# Mutating a nanobody against 4-hydroxybenzoyl-CoA thioesterase

The target was 4-hydroxybenzoyl-CoA thioesterase from Verrucomicrobiota.

Target sequence: MEVSDRCRISTDIRVMYFDTDAGGVVHNIVYLRFIETARTLLAMNMGMSFEEIKRTQIHPVVVRTEIDYKRPAVLGDIVVVNGWLAETTPARFWVEFEIVRPSDSTLLVKCRQSLALVQMPAGKLIRLPEGFPENFVMPAA

Starting nanobody, numbered sequentially along the chain: EVQLVESGGGVVQPGGSLRLSCVASRILSGSDRIAWYRQTPGNQRDWLATILRFGRIVYADSVKGRFTVSRDNAKNTVYLQMNSLRPEDTALYYCRDSDDGYWGQGTLVTVSS

A model of the two together, with the target as the first chain:
């Protein structure tokens, strides 16, 4: 499976005290924060910067999250979140994520999210713009 | 499950170079995480490097800058290029698929004058 550089991201996250429970194990909710970090960076890489979203009022919105917790991360771990655009239709797109601990080569979490674009302030679902994702440019206001 | 076979070990002088090969029994995909390890007698296996999805490679600090991992999909092979070898690099070297691989026999690298 080939995914263009524009449509993929790899980012490191160090597990901190506030990510963990008393036993030093990352809480299941926290993995979604790691995923959101990667998703935000991926969106920026695809041309949906904070500034472009503010200018156009077009927001990517998560519709569904499917997540598998395979092995835990612990305090002090460095994890890598890989995220990529997996699938598109005229109205929806799917992003997949893997969270890996490189130091023992362990897959920790798999996740798949479906997203839609919403025109604010009305909250109206819109179709994906022409050329999405490879030639995508945020529309003119 | 995948079987990976290591080869290319040998005797080399300090400061020398050696390239190890890791040949897979099935076609590897971009989703396969392949990692290199080494082991000295009486010790646990040490992690050296991992190829992640999309080809990003993460190295252990102990080998960063001296060891390079590469992948040849046409030959279904992962390589470990070892440069500036030191006596402490003497070990059995293993490659492994992180999800469902078995440990192979390894390939012995001896660094001695």
């Amino acid at each position: 499976m080939e995914v263009s550089d524009r449509c993929r991201i790899s980012t490191d996250i160090r597990v901190m005290y506030f990510d963990t429970d008393a036993g030093g194990v990352v809480h299941n909710i926290v993995y979604l924060r790691f995923i959101e970090t990667a998703r935000t960076l991926l969106a920026m890489n695809m041309g949906m910067s904070f500034e472009e979203i503010k200018r156009t009022q077009i927001h990517p919105v998560v519709v569904r999250t499917e997540i598998d917790y395979k092995r835990p991360a612990v305090l002090g771990d460095i994890v890598v979140v890989n995220g990529w655009l997996a699938e598109t239709t005229p109205a929806r797109f799917w992003v997949e994520f893997e969270i890996v601990r490189p130091s023992d080569s362990t897959l920790l979490v798999k996740c798949r999210q479906s997203l839609a674009l919403v025109q604010m302030p009305a909250g109206k679902l819109i179709r994906l713009p022409e050329g999405f994702p490879e030639n995508f440019v945020m529309p003119a206001a | 499950e995948v079987q990976l076979v290591e080869s290319g070990g040998g005797v080399v002088q300090p400061g020398g170079s050696l390239r190890l090969s890791c040949v897979a029994s099935r076609i590897l995909s971009g989703s396969d995480r392949i990692a290199w390890y080494r082991q000295t007698p009486g010790n646990q296996r040490d992690w050296l490097a991992t190829i992640l999805r999309f080809g990003r490679i993460v190295y252990a600090d102990s080998v960063k800058g001296r060891f390079t991992v590469s992948r040849d999909n046409a030959k279904n092979t992962v390589y470990l290029q070892m440069n500036s070898l030191r006596p402490e690099d003497t070990a059995l070297y293993y490659c492994r698929d992180s999800d469902d691989g078995y440990w192979g026999q390894g390939t012995l690298v001896t660094v001695s004058s």

The structures were modeled, so read every effect on binding as a prediction rather than a measurement.

## 1. G55→D

The predicted grip of the G55→D variant on the target neither tightened nor loosened. G55, in the nanobody's CDR2 loop, had no consistent contact with the target, and the aspartate found no partner either. The starting design remained the template, the sequence on which each new variant was built.

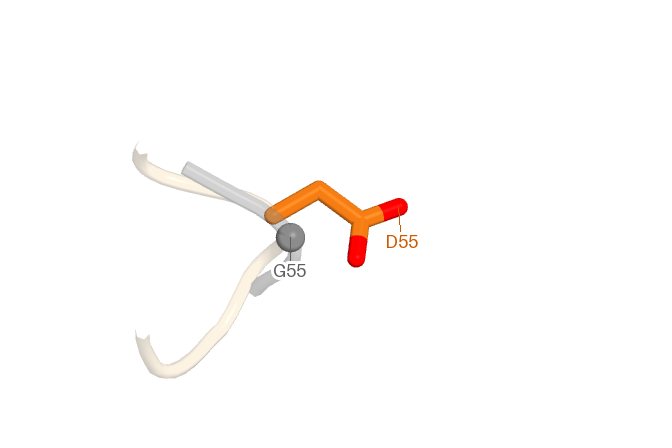
G55→D, with no target residue near enough to draw; close-ups show the old side chain in gray, the new one in orange and target residues in blue. The close-ups each come from a single predicted structure, whose polar contacts are dashed; the text follows the consensus of the predictions, so the two can differ.

## 2. F54→H

F54→H was a predicted loss for binding. In CDR2, F54 lay against target V3, R8 and W84. Histidine still touched R8 and W84 and added a backbone hydrogen bond with R8, but lost V3. The new bond apparently could not compensate for a smaller, more polar ring, and F54 stayed.

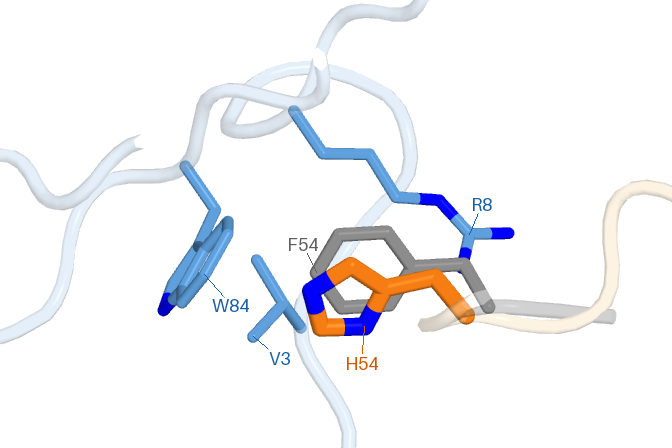
F54→H beside target V3, R8 and W84.

## 3. R53→W

The R53→W variant's modeled grip was far looser than before. R53, also in CDR2, had rested against target W84 and formed a salt bridge with target E98. Tryptophan has no positive charge to offer that glutamate, a plausible cause, although the variant could not be placed reliably enough to read its contacts. The template was unchanged.

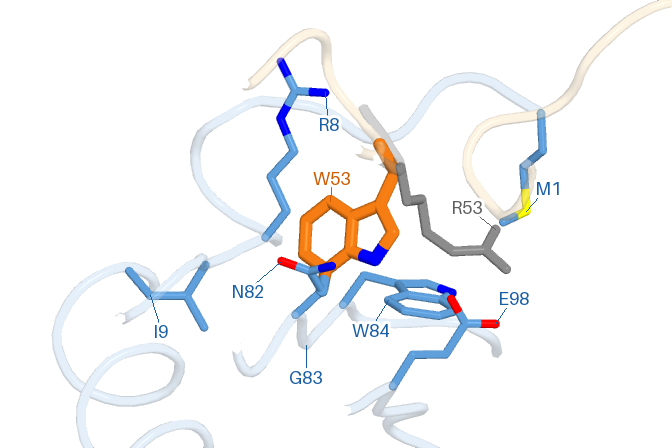
R53→W among target residues including R8, N82, W84 and E98.

## 4. R53→Y

With R53→Y, the computed grip loosened sharply, and the binding arrangement was again uncertain. Tyrosine can donate a hydrogen bond, but it cannot reproduce the salt bridge to target E98. This suggested that a ring near target W84 was a poor exchange for the charge, and R53 was retained.

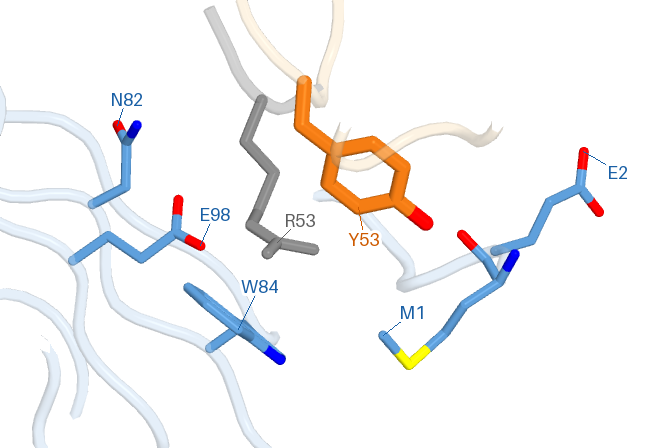
R53→Y, overlaid on the template's pose, near target N82, W84 and E98.

## 5. R56→H

R56→H was a predicted gain for binding. The CDR2 arginine had made a hydrogen bond to target S10 and a salt bridge with target D12. Histidine instead hydrogen-bonded to D12 and settled against target S10 and V80. Its compact ring seemed to suit this strand surface by combining close packing with a polar bond.

Elsewhere, nanobody R33 exchanged packing against target L107 for S105, nanobody T50 gained packing against target P102, and nanobody S98 lost a hydrogen bond to target S105. This variant became the template.

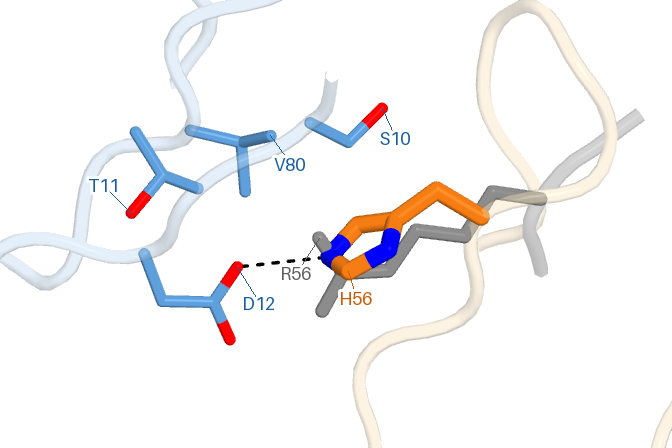
R56→H with target S10, T11, D12 and V80.

## 6. F54→W

The F54→W variant's expected grip was no tighter or looser than the new template's. Tryptophan preserved the phenylalanine's contacts with target R8 and W84 and also reached target N82. Meanwhile, nanobody D99 met target T106, and nanobody S98 lost its packing against target S105. The site evidently had room for a larger aromatic without rewarding it, so F54 was kept.

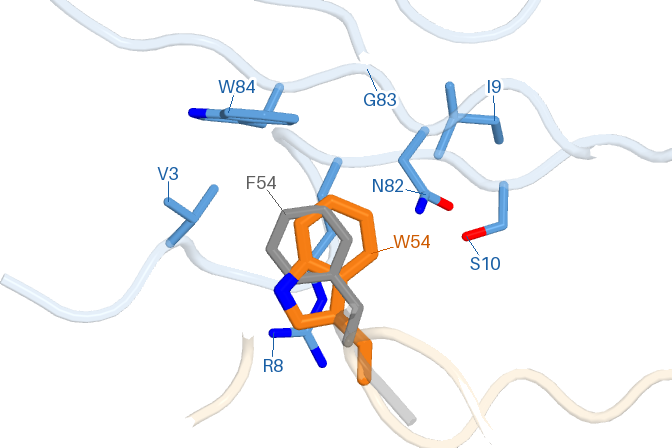
F54→W among target residues including R8, N82 and W84.

## 7. F54→L

The predicted grip of the F54→L variant loosened greatly. No dependable bound arrangement emerged, so leucine's contacts were unknown. Because leucine is hydrophobic but branched, the result suggested that the surface formed by target R8 and W84 preferred a flat aromatic face. The mutation was dropped.

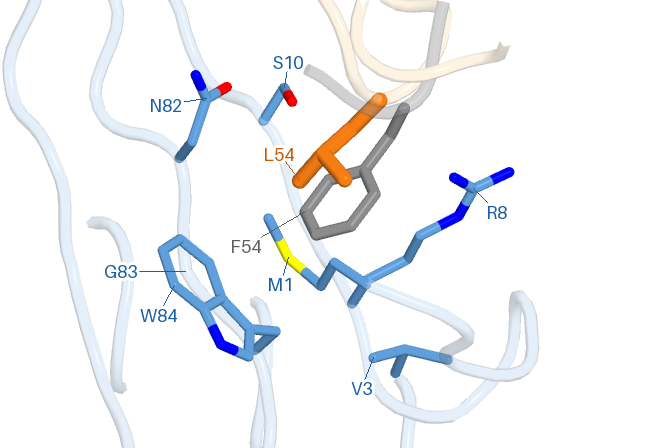
F54→L near target residues including V3, R8 and W84.

## 8. H56→L

H56→L was a large computed loss for binding. Histidine had fitted against target S10 and V80 while bonding to target D12. Leucine only grazed target S10, V80 and N82, and its side chain cannot form hydrogen bonds. Nanobody R33 regained target L107, but the loss of both fit and polar bonding probably mattered more. H56 stayed.

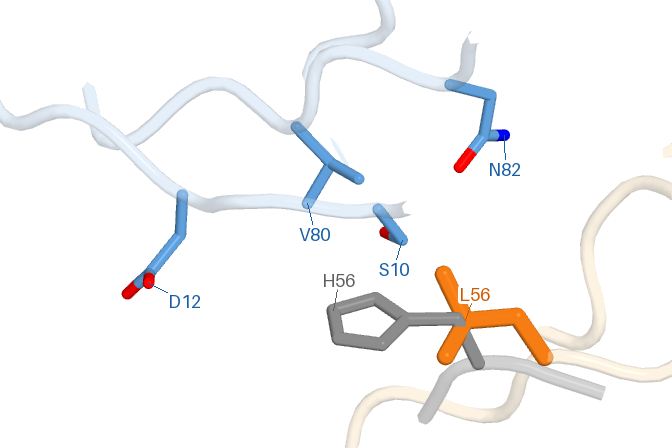
H56→L with target S10, D12, V80 and N82.

## 9. F54→S

The F54→S variant's modeled grip was much looser than the template's, and its placement on the target was unresolved. Small, polar serine presumably could not cover the area that phenylalanine had shared with target R8 and W84. The template kept its ring.

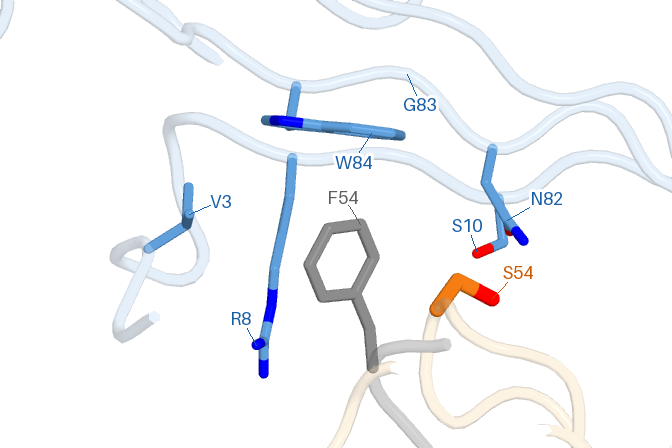
F54→S, overlaid on the template's pose, near target V3, R8 and W84.

## 10. H56→T

With H56→T, the predicted grip loosened. Threonine hydrogen-bonded to target S10 but gave up histidine's packing and its bond to target D12. Elsewhere, nanobody R33 touched target L107, nanobody D99 bonded to target T106, and nanobody S98 lost packing against target S105. Retaining a polar bond may explain why threonine cost less than leucine, but it was not adopted.

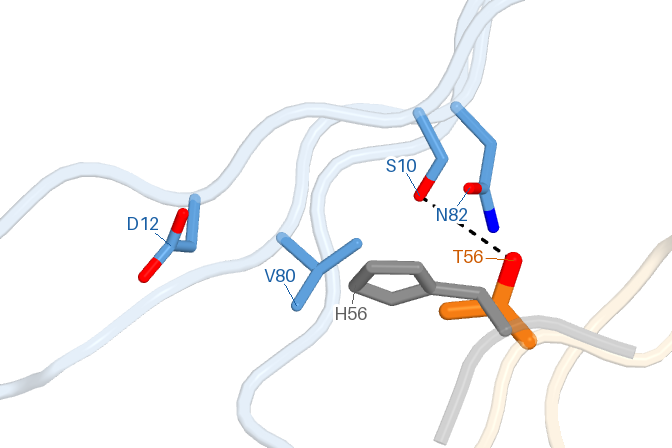
H56→T beside target S10, D12, V80 and N82.

## 11. S98→D

S98→D was a heavy predicted loss for binding. In CDR3, S98 had lain against target S105 and hydrogen-bonded to its backbone. Aspartate also touched and bonded to S105, but nanobody R33 lost its packing against target V100 and S105 and its bond to the S105 backbone.

New contacts linked nanobody S31, H56 and D61 to target M1, D12 and R14, respectively. Such scattered changes suggested that the larger, charged side chain had shifted the whole nanobody into a less favorable position. The variant was set aside.

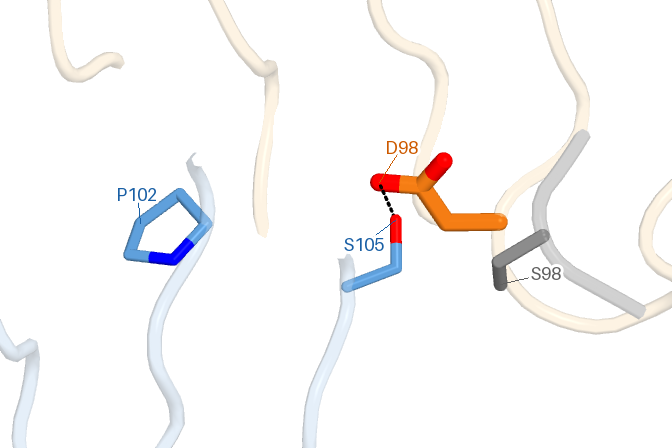
S98→D near target P102 and S105, with the template overlaid on the variant's pose.

## 12. R53→H

The R53→H variant's computed grip was far looser than before. In this template, arginine lay along target N82, W84 and E98 and made its salt bridge with E98. Histidine touched N82 and hydrogen-bonded to E98, but no longer met W84. Together with the tryptophan and tyrosine variants, this pointed to a need for arginine's reach and positive charge. R53 remained.

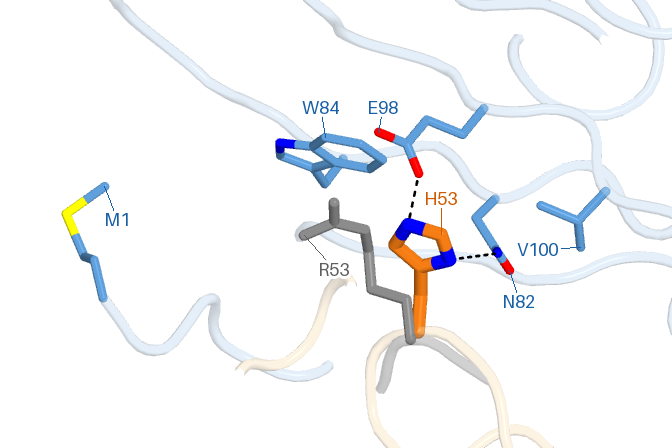
R53→H among target residues including N82, W84 and E98.

## 13. S98→G

The predicted grip of the S98→G variant tightened. Glycine surrendered serine's packing and hydrogen bond at target S105 and merely brushed target D104 and S105, while neighboring nanobody D99 came to rest against target T106. Removing the side chain may have let CDR3 settle more comfortably, which would also fit the poor showing of the bulkier aspartate. The mutation joined R56→H in the template.

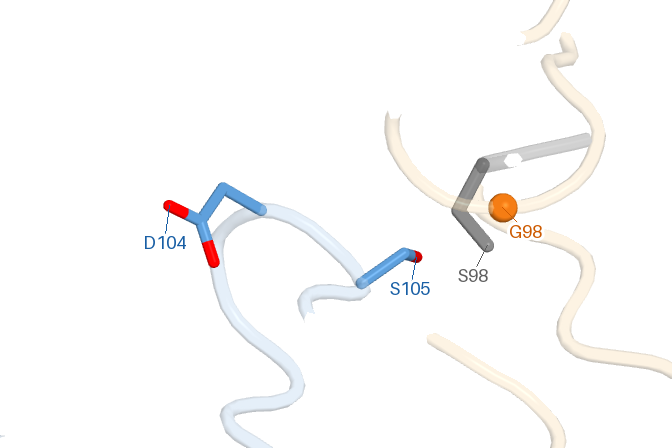
S98→G beside target D104 and S105.

## 14. G30→E

G30→E was a modeled gain for binding. G30, in CDR1, had only skimmed target M1, and glutamate made no persistent contact with the target. The contacts therefore did not explain the improvement. E30 was carried forward alongside H56 and G98.

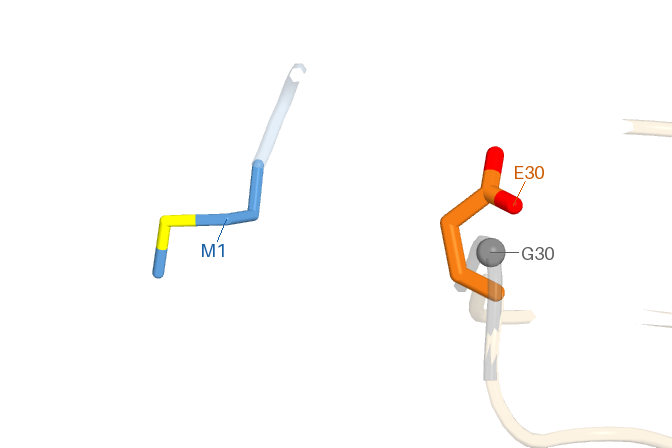
G30→E with target M1.

## 15. H56→G

The H56→G variant's expected grip was much looser than before. Without a side chain, the position lost its packing against target S10 and V80 and its bond to target D12, although nanobody R33 picked up target L107. Glycine had helped at nanobody position 98, but here it removed interactions that appeared to be important. The template kept H56.

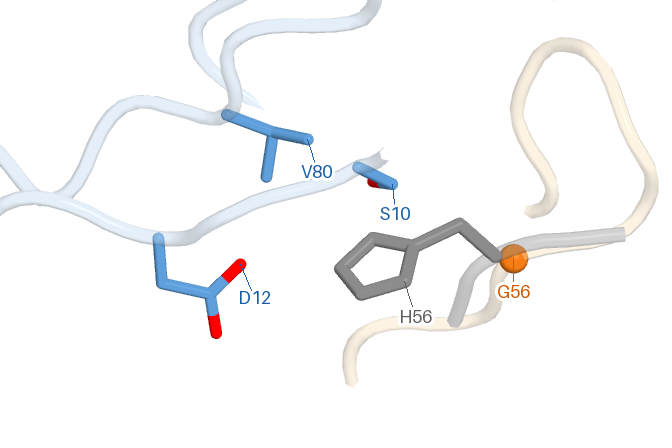
H56→G near target S10, D12 and V80.

## 16. A35→T

With A35→T, the computed grip neither tightened nor loosened. The CDR1 alanine had scarcely reached target S105, whereas threonine hydrogen-bonded to it, and nanobody R33 gained a bond to the same residue. Polar groups must shed water to pair up, which may be why the added bonds brought no clear benefit. A35 stayed.

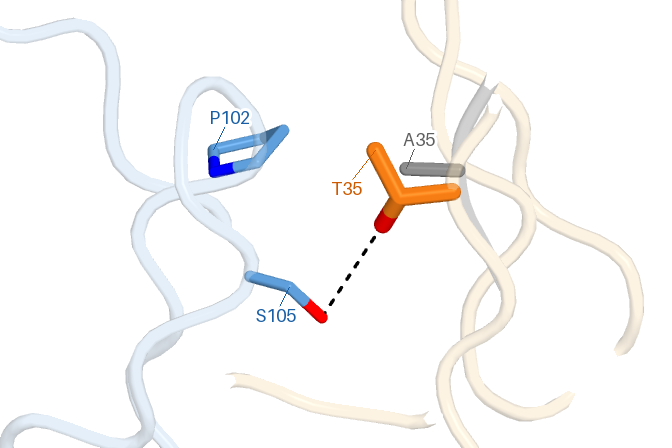
A35→T beside target P102 and S105.

## 17. D99→E

D99→E was predicted to be binding-neutral. The longer CDR3 side chain preserved the negative charge and the contact with target T106, and the residue's backbone formed a hydrogen bond with that of target S105. Either acid seemed to serve about equally well, and D99 was retained.

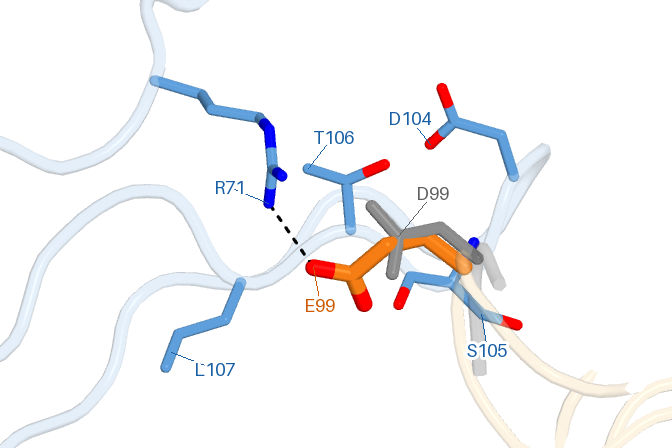
D99→E among target residues including D104, S105 and T106.

## 18. R33→T

The R33→T variant's predicted grip was looser than before. From CDR1, arginine had spanned target V100 and S105 and hydrogen-bonded to the S105 backbone. Threonine kept only the packing against S105, probably because it was too short to do the rest. R33 stayed.

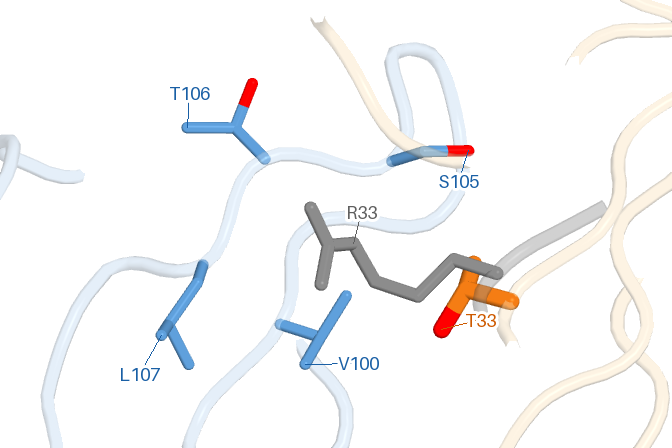
R33→T with target V100, S105, T106 and L107.

## The resulting design

The best design combined G30→E/R56→H/S98→G. It was predicted to bind far better than the starting nanobody, and its interface was modeled with confidence.

Final sequence: EVQLVESGGGVVQPGGSLRLSCVASRILSESDRIAWYRQTPGNQRDWLATILRFGHIVYADSVKGRFTVSRDNAKNTVYLQMNSLRPEDTALYYCRDGDDGYWGQGTLVTVSS

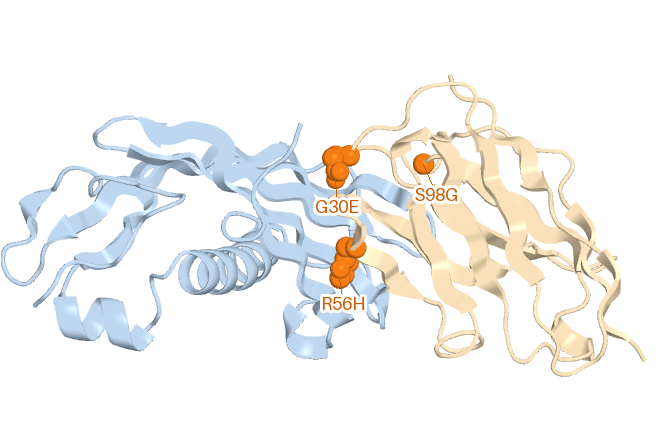
The whole final complex, with the target in pale blue, the nanobody in pale orange and the side chains that differ from the start as orange spheres.

## What this target wanted from a binder

The predictions favored a nanobody with CDR2 set against the target's strands. Nanobody position 53 did best with a long, positive arginine that reached target W84 and E98. Position 54 called for a large aromatic, phenylalanine or tryptophan, against target R8 and W84. Position 56 favored histidine, which combined packing at target S10 and V80 with a hydrogen bond to target D12.

Around target V100 and S105, the models preferred a long arginine at nanobody position 33 and glycine at 98. They also favored glutamate at nanobody position 30, for no evident structural reason. Nanobody W47, T50 and V58 held the target loop at P102, and nanobody L52 covered target V80 and V100, but these positions were never varied.

The predictions argued most strongly against a ring at nanobody position 53, a non-aromatic residue at 54, leucine or glycine at 56, and aspartate at 98. Extra contacts alone were a poor guide: those added at nanobody positions 35, 54 and 99 brought no clear gain in predicted binding.